User: A tryptophan sits on a strand of my target, a Uma2 family endonuclease from a Bryobacterales bacterium. How does my 69-residue minibinder meet it?

Target: MVMSSTTLVPVEEYLRYSEKPNCEYKDGVVYPKAMPAKFHSIIQSALLMLLRAQGVRPLPELTVRISATKYLVPDVVVASRFPGPYPTEPVQLCCEILSPEDRLVAMLGKCEEYHAWGVPFCWVIDPVKRTAWEYHSGLEPLRVATDLRAGELAVNLEELFSELDSGPI

Starting binder: MSEERRRKVRLLAQYINILPVGSDLSPLFSLIERIRKVFGDGVIIDIEKEEDEDRVFFFVNVEELLEKQ

This is the structural model for those sequences.
């Protein structure tokens, strides 16, 4: 008897995935992540550098285990330490960078999952519109004009978005 | 709409208030009170609504009236 392969995937099978592209996992369903466009990658690279310049160690594309059956992959995370191969304790900051097919309200929903896990600070960045949002736990999403802030961290938006205007990359 | 009375405004800030569909609007009114404390009573607060099956998104635009001539 052949079982259908279009239904649920056990979490232990998901954890053995070693193939590309990166995937997220929620309650038996494996979700491929959107393929990053050039502007997404430029902003992600710049964000890592600007955060590192402030004395923190940001990590890109780190899978986080927010519950026994939920594995998400924030574009950038900041934490004081990263125990194990996948964090099971909340990080301090999760950043999401929109790909062309992403919608802002969908990313705000993802931030709420991080908040429920215990993350205090989230950022959402749109490289195409050059807009940025702070969505911190217990507060409303706020569009910021000058700096993205998370506690003592601050990233200047002019510096961040100017990377989209750099020469032949 | 009344296009004869078009007003020119400058956006000072934008917030999103996210609530479950059908829920109490007290959090939205609390946000508006906080905005008035920060920006003063002279600002225009324009609210746009978007809705999913589960959620209502109130885009709260804080605007300054630009009156010339």
């Amino acid at each position: 008897m052949v079982m259908s392969s279009t239904t649920l995937v056990p979490v232990e099978e998901y954890l053995r995935y070693s193939e590309k592209p990166n995937c997220e996992y929620k309650d038996g369903v494996v979700y491929p992540k959107a393929m990053p466009a050039k502007f997404h990658s430029i902003i992600q690279s710049a964000l890592l550098m600007l955060l590192r310049a402030q004395g923190v160690r940001p990590l890109p594309e780190l899978t986080v285990r927010i519950s026994a059956t939920k594995y998400l992959v924030p574009d950038v995370v900041v934490a004081s330490r990263f125990p194990g191969p996948y964090p099971t304790e909340p990080v301090q900051l999760c950043c999401e960078i929109l790909s062309p097919e992403d919608r802002l309200v969908a990313m705000l929903g993802k931030c709420e999952e991080y908040h429920a896990w215990g993350v205090p600070f989230c950022w959402v960045i749109d490289p195409v519109k050059r807009t940025a949002w702070e969505y911190h736990s217990g507060l409303e999403p706020l569009r910021v004009a000058t700096d993205l802030r998370a506690g003592e961290l601050a990233v200047n938006l002019e510096e961040l978005f100017s990377e989209l205007d750099s020469g032949p990359i | 709409m009344s296009e004869e009375r078009r007003r020119k405004v400058r956006l000072l800030a934008q917030y999103i208030n996210i609530l479950p569909v059908g829920s109490d609007l007290s959090p939205l009114f609390s946000l508006i009170e906080r905005i008035r404390k920060v920006f003063g009573d002279g600002v225009i607060i324009d609210i746009e609504k978007e809705e999913d099956e589960d959620r209502v998104f109130f885009f709260v635009n804080v605007e300054e009236l630009l009156e010339k001539q």

Advisor: That tryptophan, W133, meets Q14 and I16 on the binder's first strand, which forms backbone hydrogen bonds with target P141 and R143. The binder's helix faces target E140, and its third strand reaches V105 and E112 on a target helix. All structures and binding effects here are computed from modelled complexes and their scores, not measured. Each candidate is compared with the parent, the best design so far.

User: What does the replacement I16→V do?

Advisor: Computed binding is essentially unchanged, so the parent stays. Valine keeps isoleucine's contacts with target L108, W133 and P141, including the backbone bond to P141, and binder F59 gains contact with W133. The extra methyl group seems dispensable.

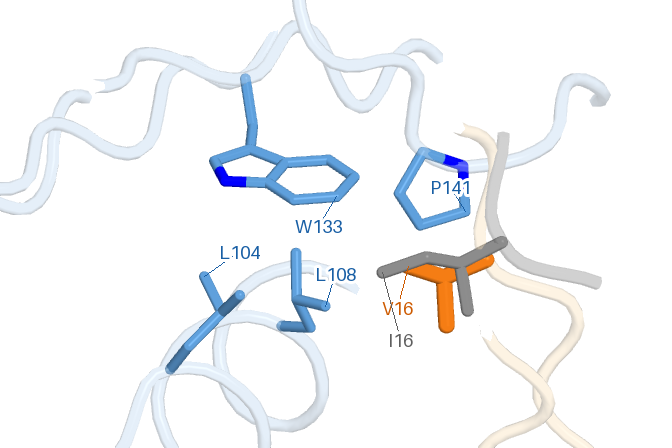
I16→V near target L108, W133 and P141, with the old side chain gray, the new one orange and target residues blue. Throughout, dashed lines are the polar contacts of just the one model drawn; only those that persist from model to model count as bonds in the text.

User: And L11→E with I18→V?

Advisor: The pair is predicted to weaken binding sharply, and no reliable complex emerges. On the first strand, L11 only grazes target R143, while I18 rests against L108, Y135 and P141. Shortening I18 may loosen that hydrophobic fit, but the effects cannot be separated.

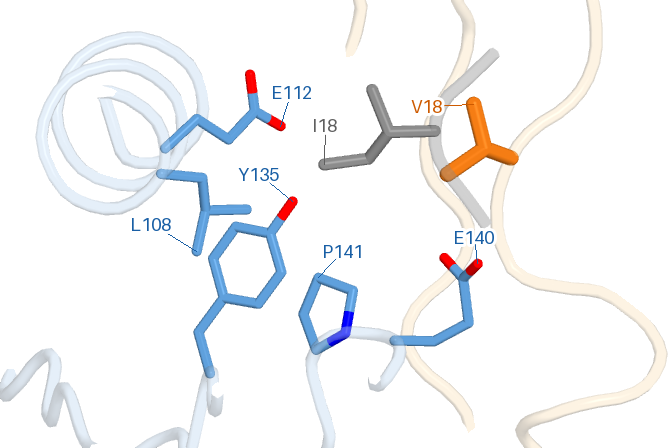
I18→V with target L108, Y135 and P141.

User: What about R34→H, on the binder's helix?

Advisor: It underperforms badly in silico, leaving the docking uncertain. R34 forms a salt bridge with target E140, which the shorter, mostly neutral histidine probably cannot sustain.

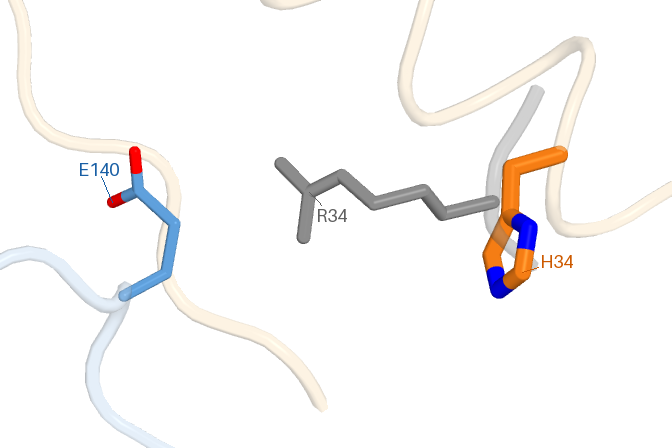
R34→H beside target E140.

User: How does I16→M fare?

Advisor: It is inferior by the score. Methionine keeps the old contacts and reaches target L104, but binder I18 loses Y135 and P141. The longer side chain may gain its reach at a neighbor's expense.

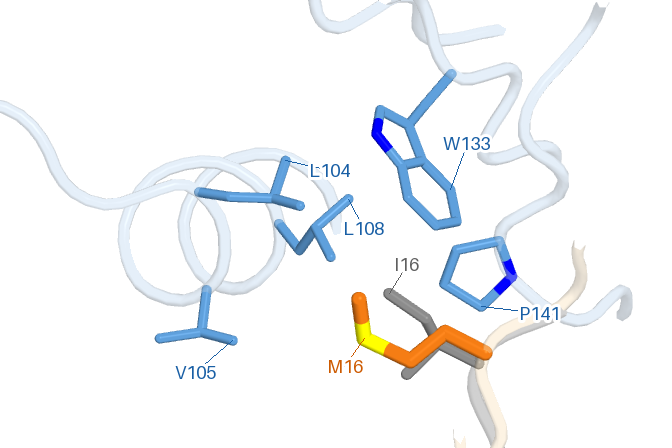
I16→M among target L104, L108, W133 and P141.

User: And L31→Q?

Advisor: Computed binding goes down steeply, with no dependable placement of the binder. This helix leucine lies against target E140. Polar glutamine might spoil that fit or the binder's own packing, though the contacts do not settle it.

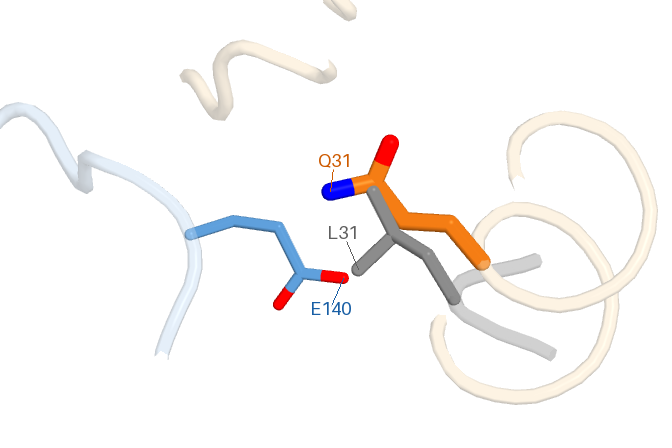
L31→Q next to target E140.

User: What happens with Q14→W?

Advisor: It is predicted to diminish binding greatly, and the modelled complex is unreliable. Q14 lies against target W133 and R143, and hydrogen-bonds to R143 beyond their backbone link. A bulky indole plausibly crowds this spot and gives up that extra bond.

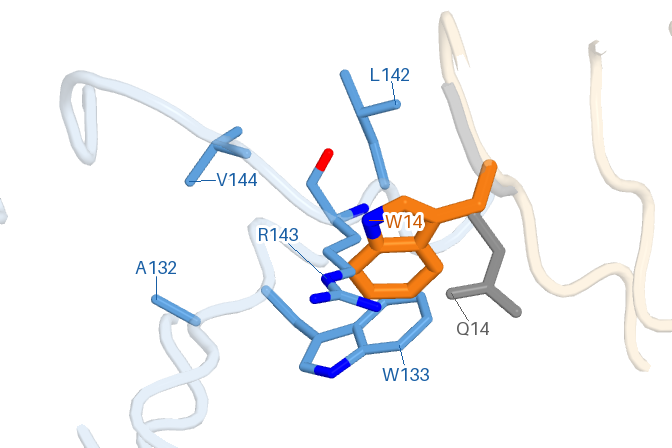
Q14→W laid onto the parent's pose, near target W133 and R143.

User: How about L11→D plus N17→Y?

Advisor: This candidate underperforms in silico and has no trustworthy binding mode. The original first-strand residues merely brush the target, L11 at R143 and N17 at E140, so their contacts explain little, and neither replacement can be singled out.

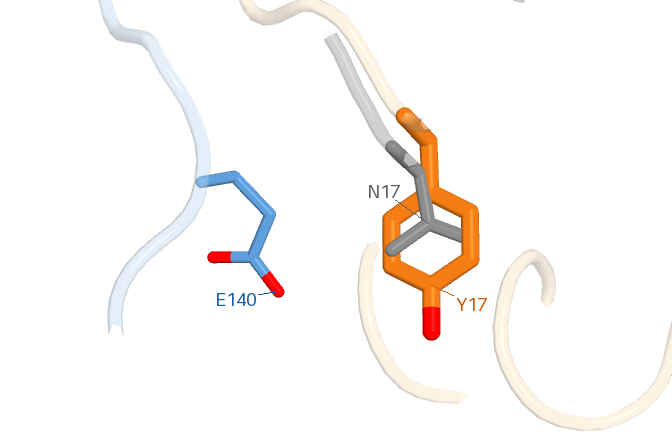
N17→Y beside target E140.

User: What does R34→N give?

Advisor: Computed binding goes down, and the binder's position is uncertain. Asparagine is short and uncharged, so it cannot form arginine's salt bridge with target E140. Like histidine, it suggests a need for a long, positive side chain.

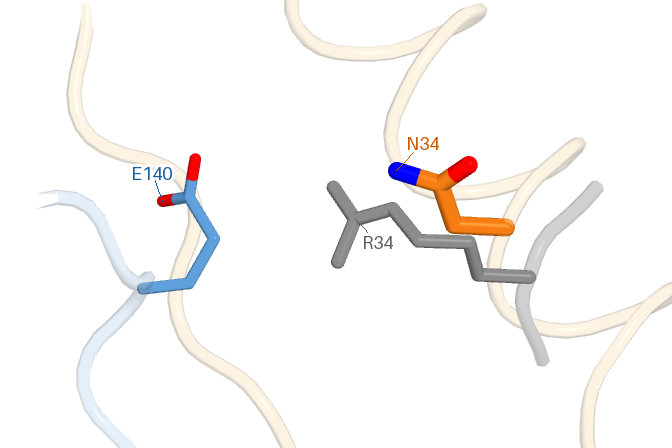
R34→N near target E140.

User: And Y15→E together with R55→F?

Advisor: They are far inferior by the score, with no convincing complex. First-strand Y15 covers target L142, and third-strand R55 forms a salt bridge with E112. Putting charge beside a leucine or removing it beside a glutamate could each be costly.

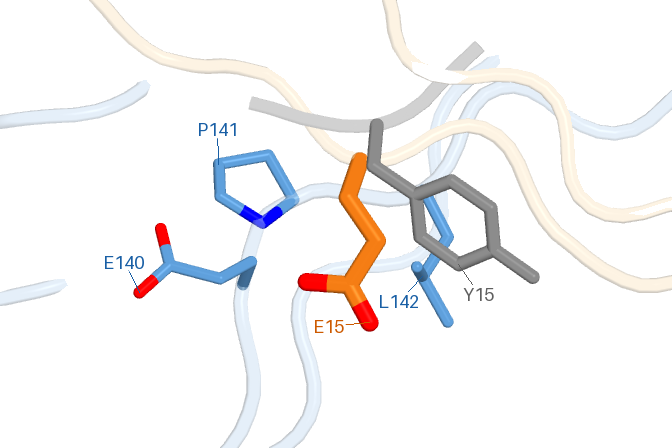
Y15→E with target E140, P141 and L142.

User: What about I16→Y with R55→W?

Advisor: A large drop in binding is predicted, and the docking is unresolved. Tyrosine may overfill the space between target L108, W133 and P141, while tryptophan cannot supply the salt bridge to E112. Either or both could be responsible.

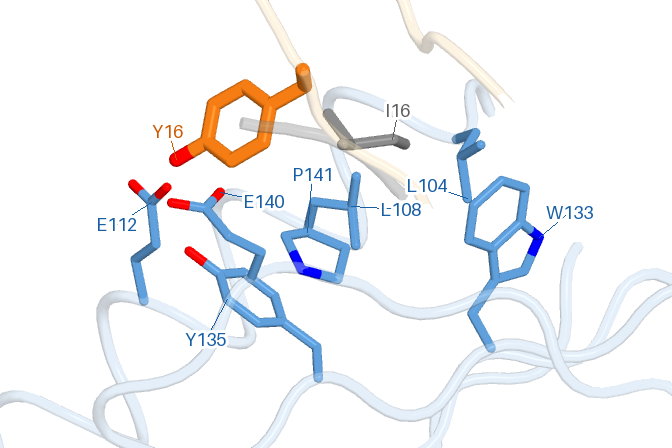
I16→Y amid target L108, W133, Y135 and P141.

User: How does Q14→E compare?

Advisor: It is predicted to weaken binding. Glutamate keeps the packing with target W133 and R143 and the backbone bond, and turns the other hydrogen bond to R143 into a salt bridge. Perhaps stripping water from a charge beside W133 costs more than the pairing returns.

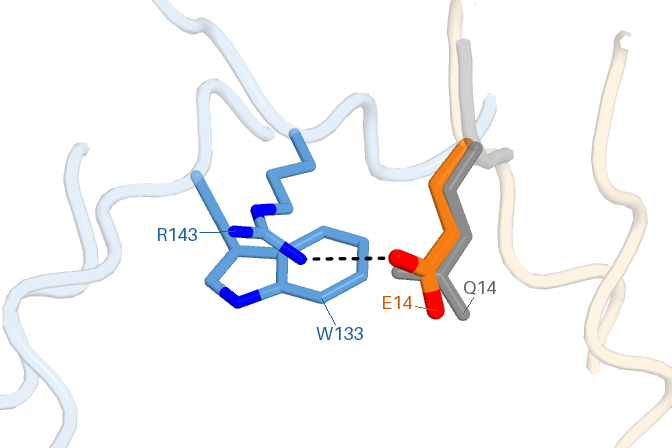
Q14→E with target W133 and R143.

User: And L11→K?

Advisor: It ties with the parent in silico and is not kept. Leucine makes only glancing contact with target R143, and lysine brings a positive charge near that arginine with no evident penalty, perhaps because it can turn toward solvent.

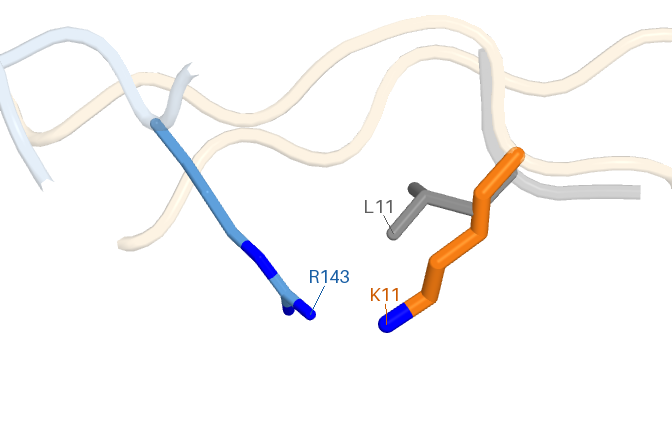
L11→K near target R143.

User: What of I18→L with R55→Q?

Advisor: Computed binding goes down heavily, and no credible arrangement is found. Leucine branches differently from isoleucine, which may disturb the fit against target L108, Y135 and P141. Glutamine lacks the charge that pairs with E112. Their shares of the loss are unknown.

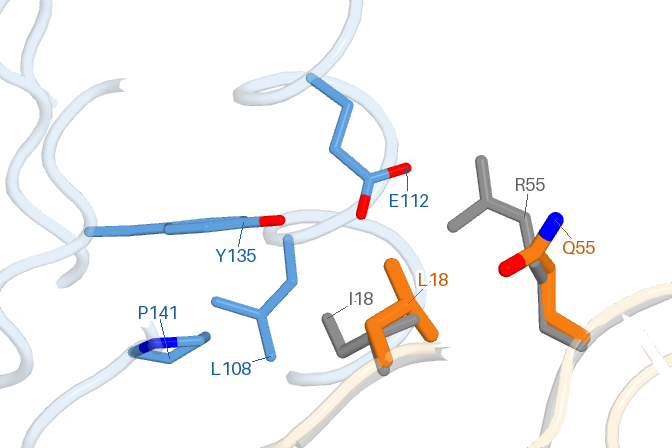
I18→L and R55→Q laid onto the parent's pose, with target L108, E112, Y135 and P141.

User: What does D52→F do, on the second strand?

Advisor: It is predicted to boost binding, and this candidate becomes the parent. Aspartate has no consistent contact with the target, whereas phenylalanine settles against R103, V105 and A106. Binder F57 also gains target L108. The ring probably helps by covering nonpolar surface at the start of the target helix.

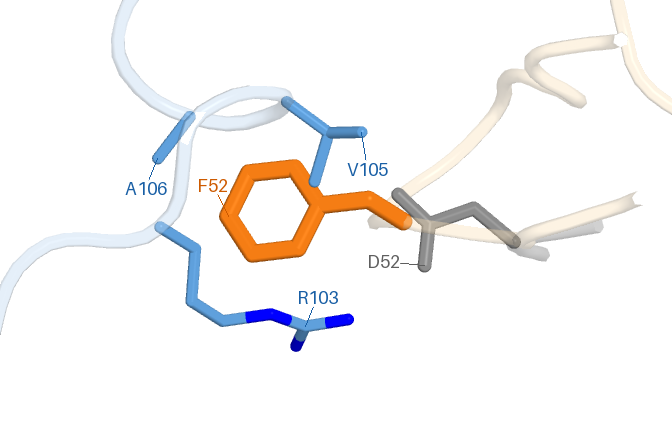
D52→F with target R103, V105 and A106.

User: How does Q14→E with R55→Y do on that parent?

Advisor: It is inferior by the score and is set aside. E14 again trades a hydrogen bond for a salt bridge with target R143. Y55 gives up the bridge to E112 without finding a lasting partner, and binder F59 loses target L104. Since Q14→E underperforms alone on the earlier parent, tyrosine's contribution is unclear.

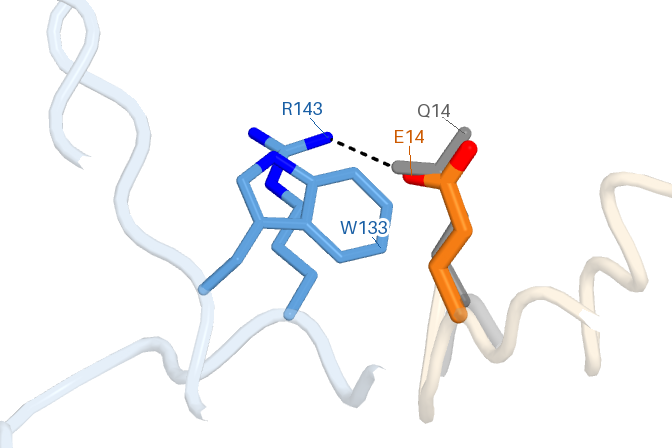
Q14→E beside target W133 and R143.

User: And I16→V with N17→Q?

Advisor: The pair outperforms the parent in silico and is carried forward. V16 preserves the contacts with target L108, W133 and P141, and Q17, like asparagine, just skims E140, so the contacts do not explain the gain. I16→V alone is neutral on the earlier parent, but N17→Q is never tested alone, so the credit stays with the pair.

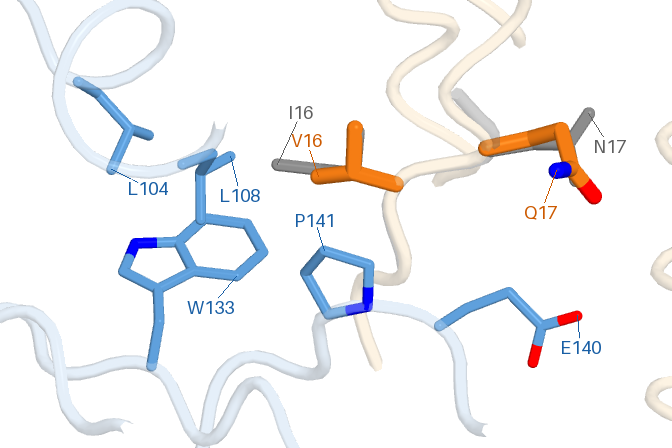
I16→V and N17→Q with target L108, W133, E140 and P141.

User: Which design is best overall?

Advisor: That candidate, carrying I16→V, N17→Q and D52→F. It is far superior to the start by the score, and its interface is predicted with confidence.

Final binder: MSEERRRKVRLLAQYVQILPVGSDLSPLFSLIERIRKVFGDGVIIDIEKEEFEDRVFFFVNVEELLEKQ

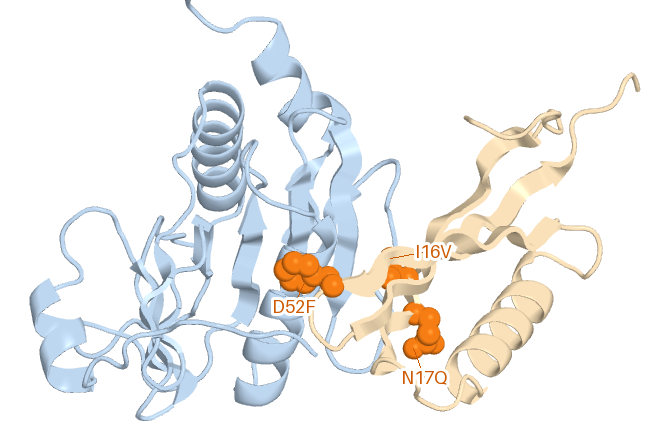
The final complex, with the target pale blue, the binder pale orange and side chains that differ from the start as orange spheres.

User: What does this target want from a binder?

Advisor: The predictions favor a strand whose backbone bonds to target P141 and R143, with neutral glutamine at binder position 14 and compact valine or isoleucine at 16 against W133. Binder Y15 covers L142, and I18 meets Y135 and P141. Phenylalanines at 52, 57 and 59 cover the target helix around V105. Target E140 is best served by binder L31 and R34, and E112 pairs with R55. The case for Y15, I18 and R55 is less certain, since they change only in combinations.

The predictions argue against tryptophan or glutamate at binder position 14, methionine at 16, glutamine at 31, and shorter, neutral side chains at 34.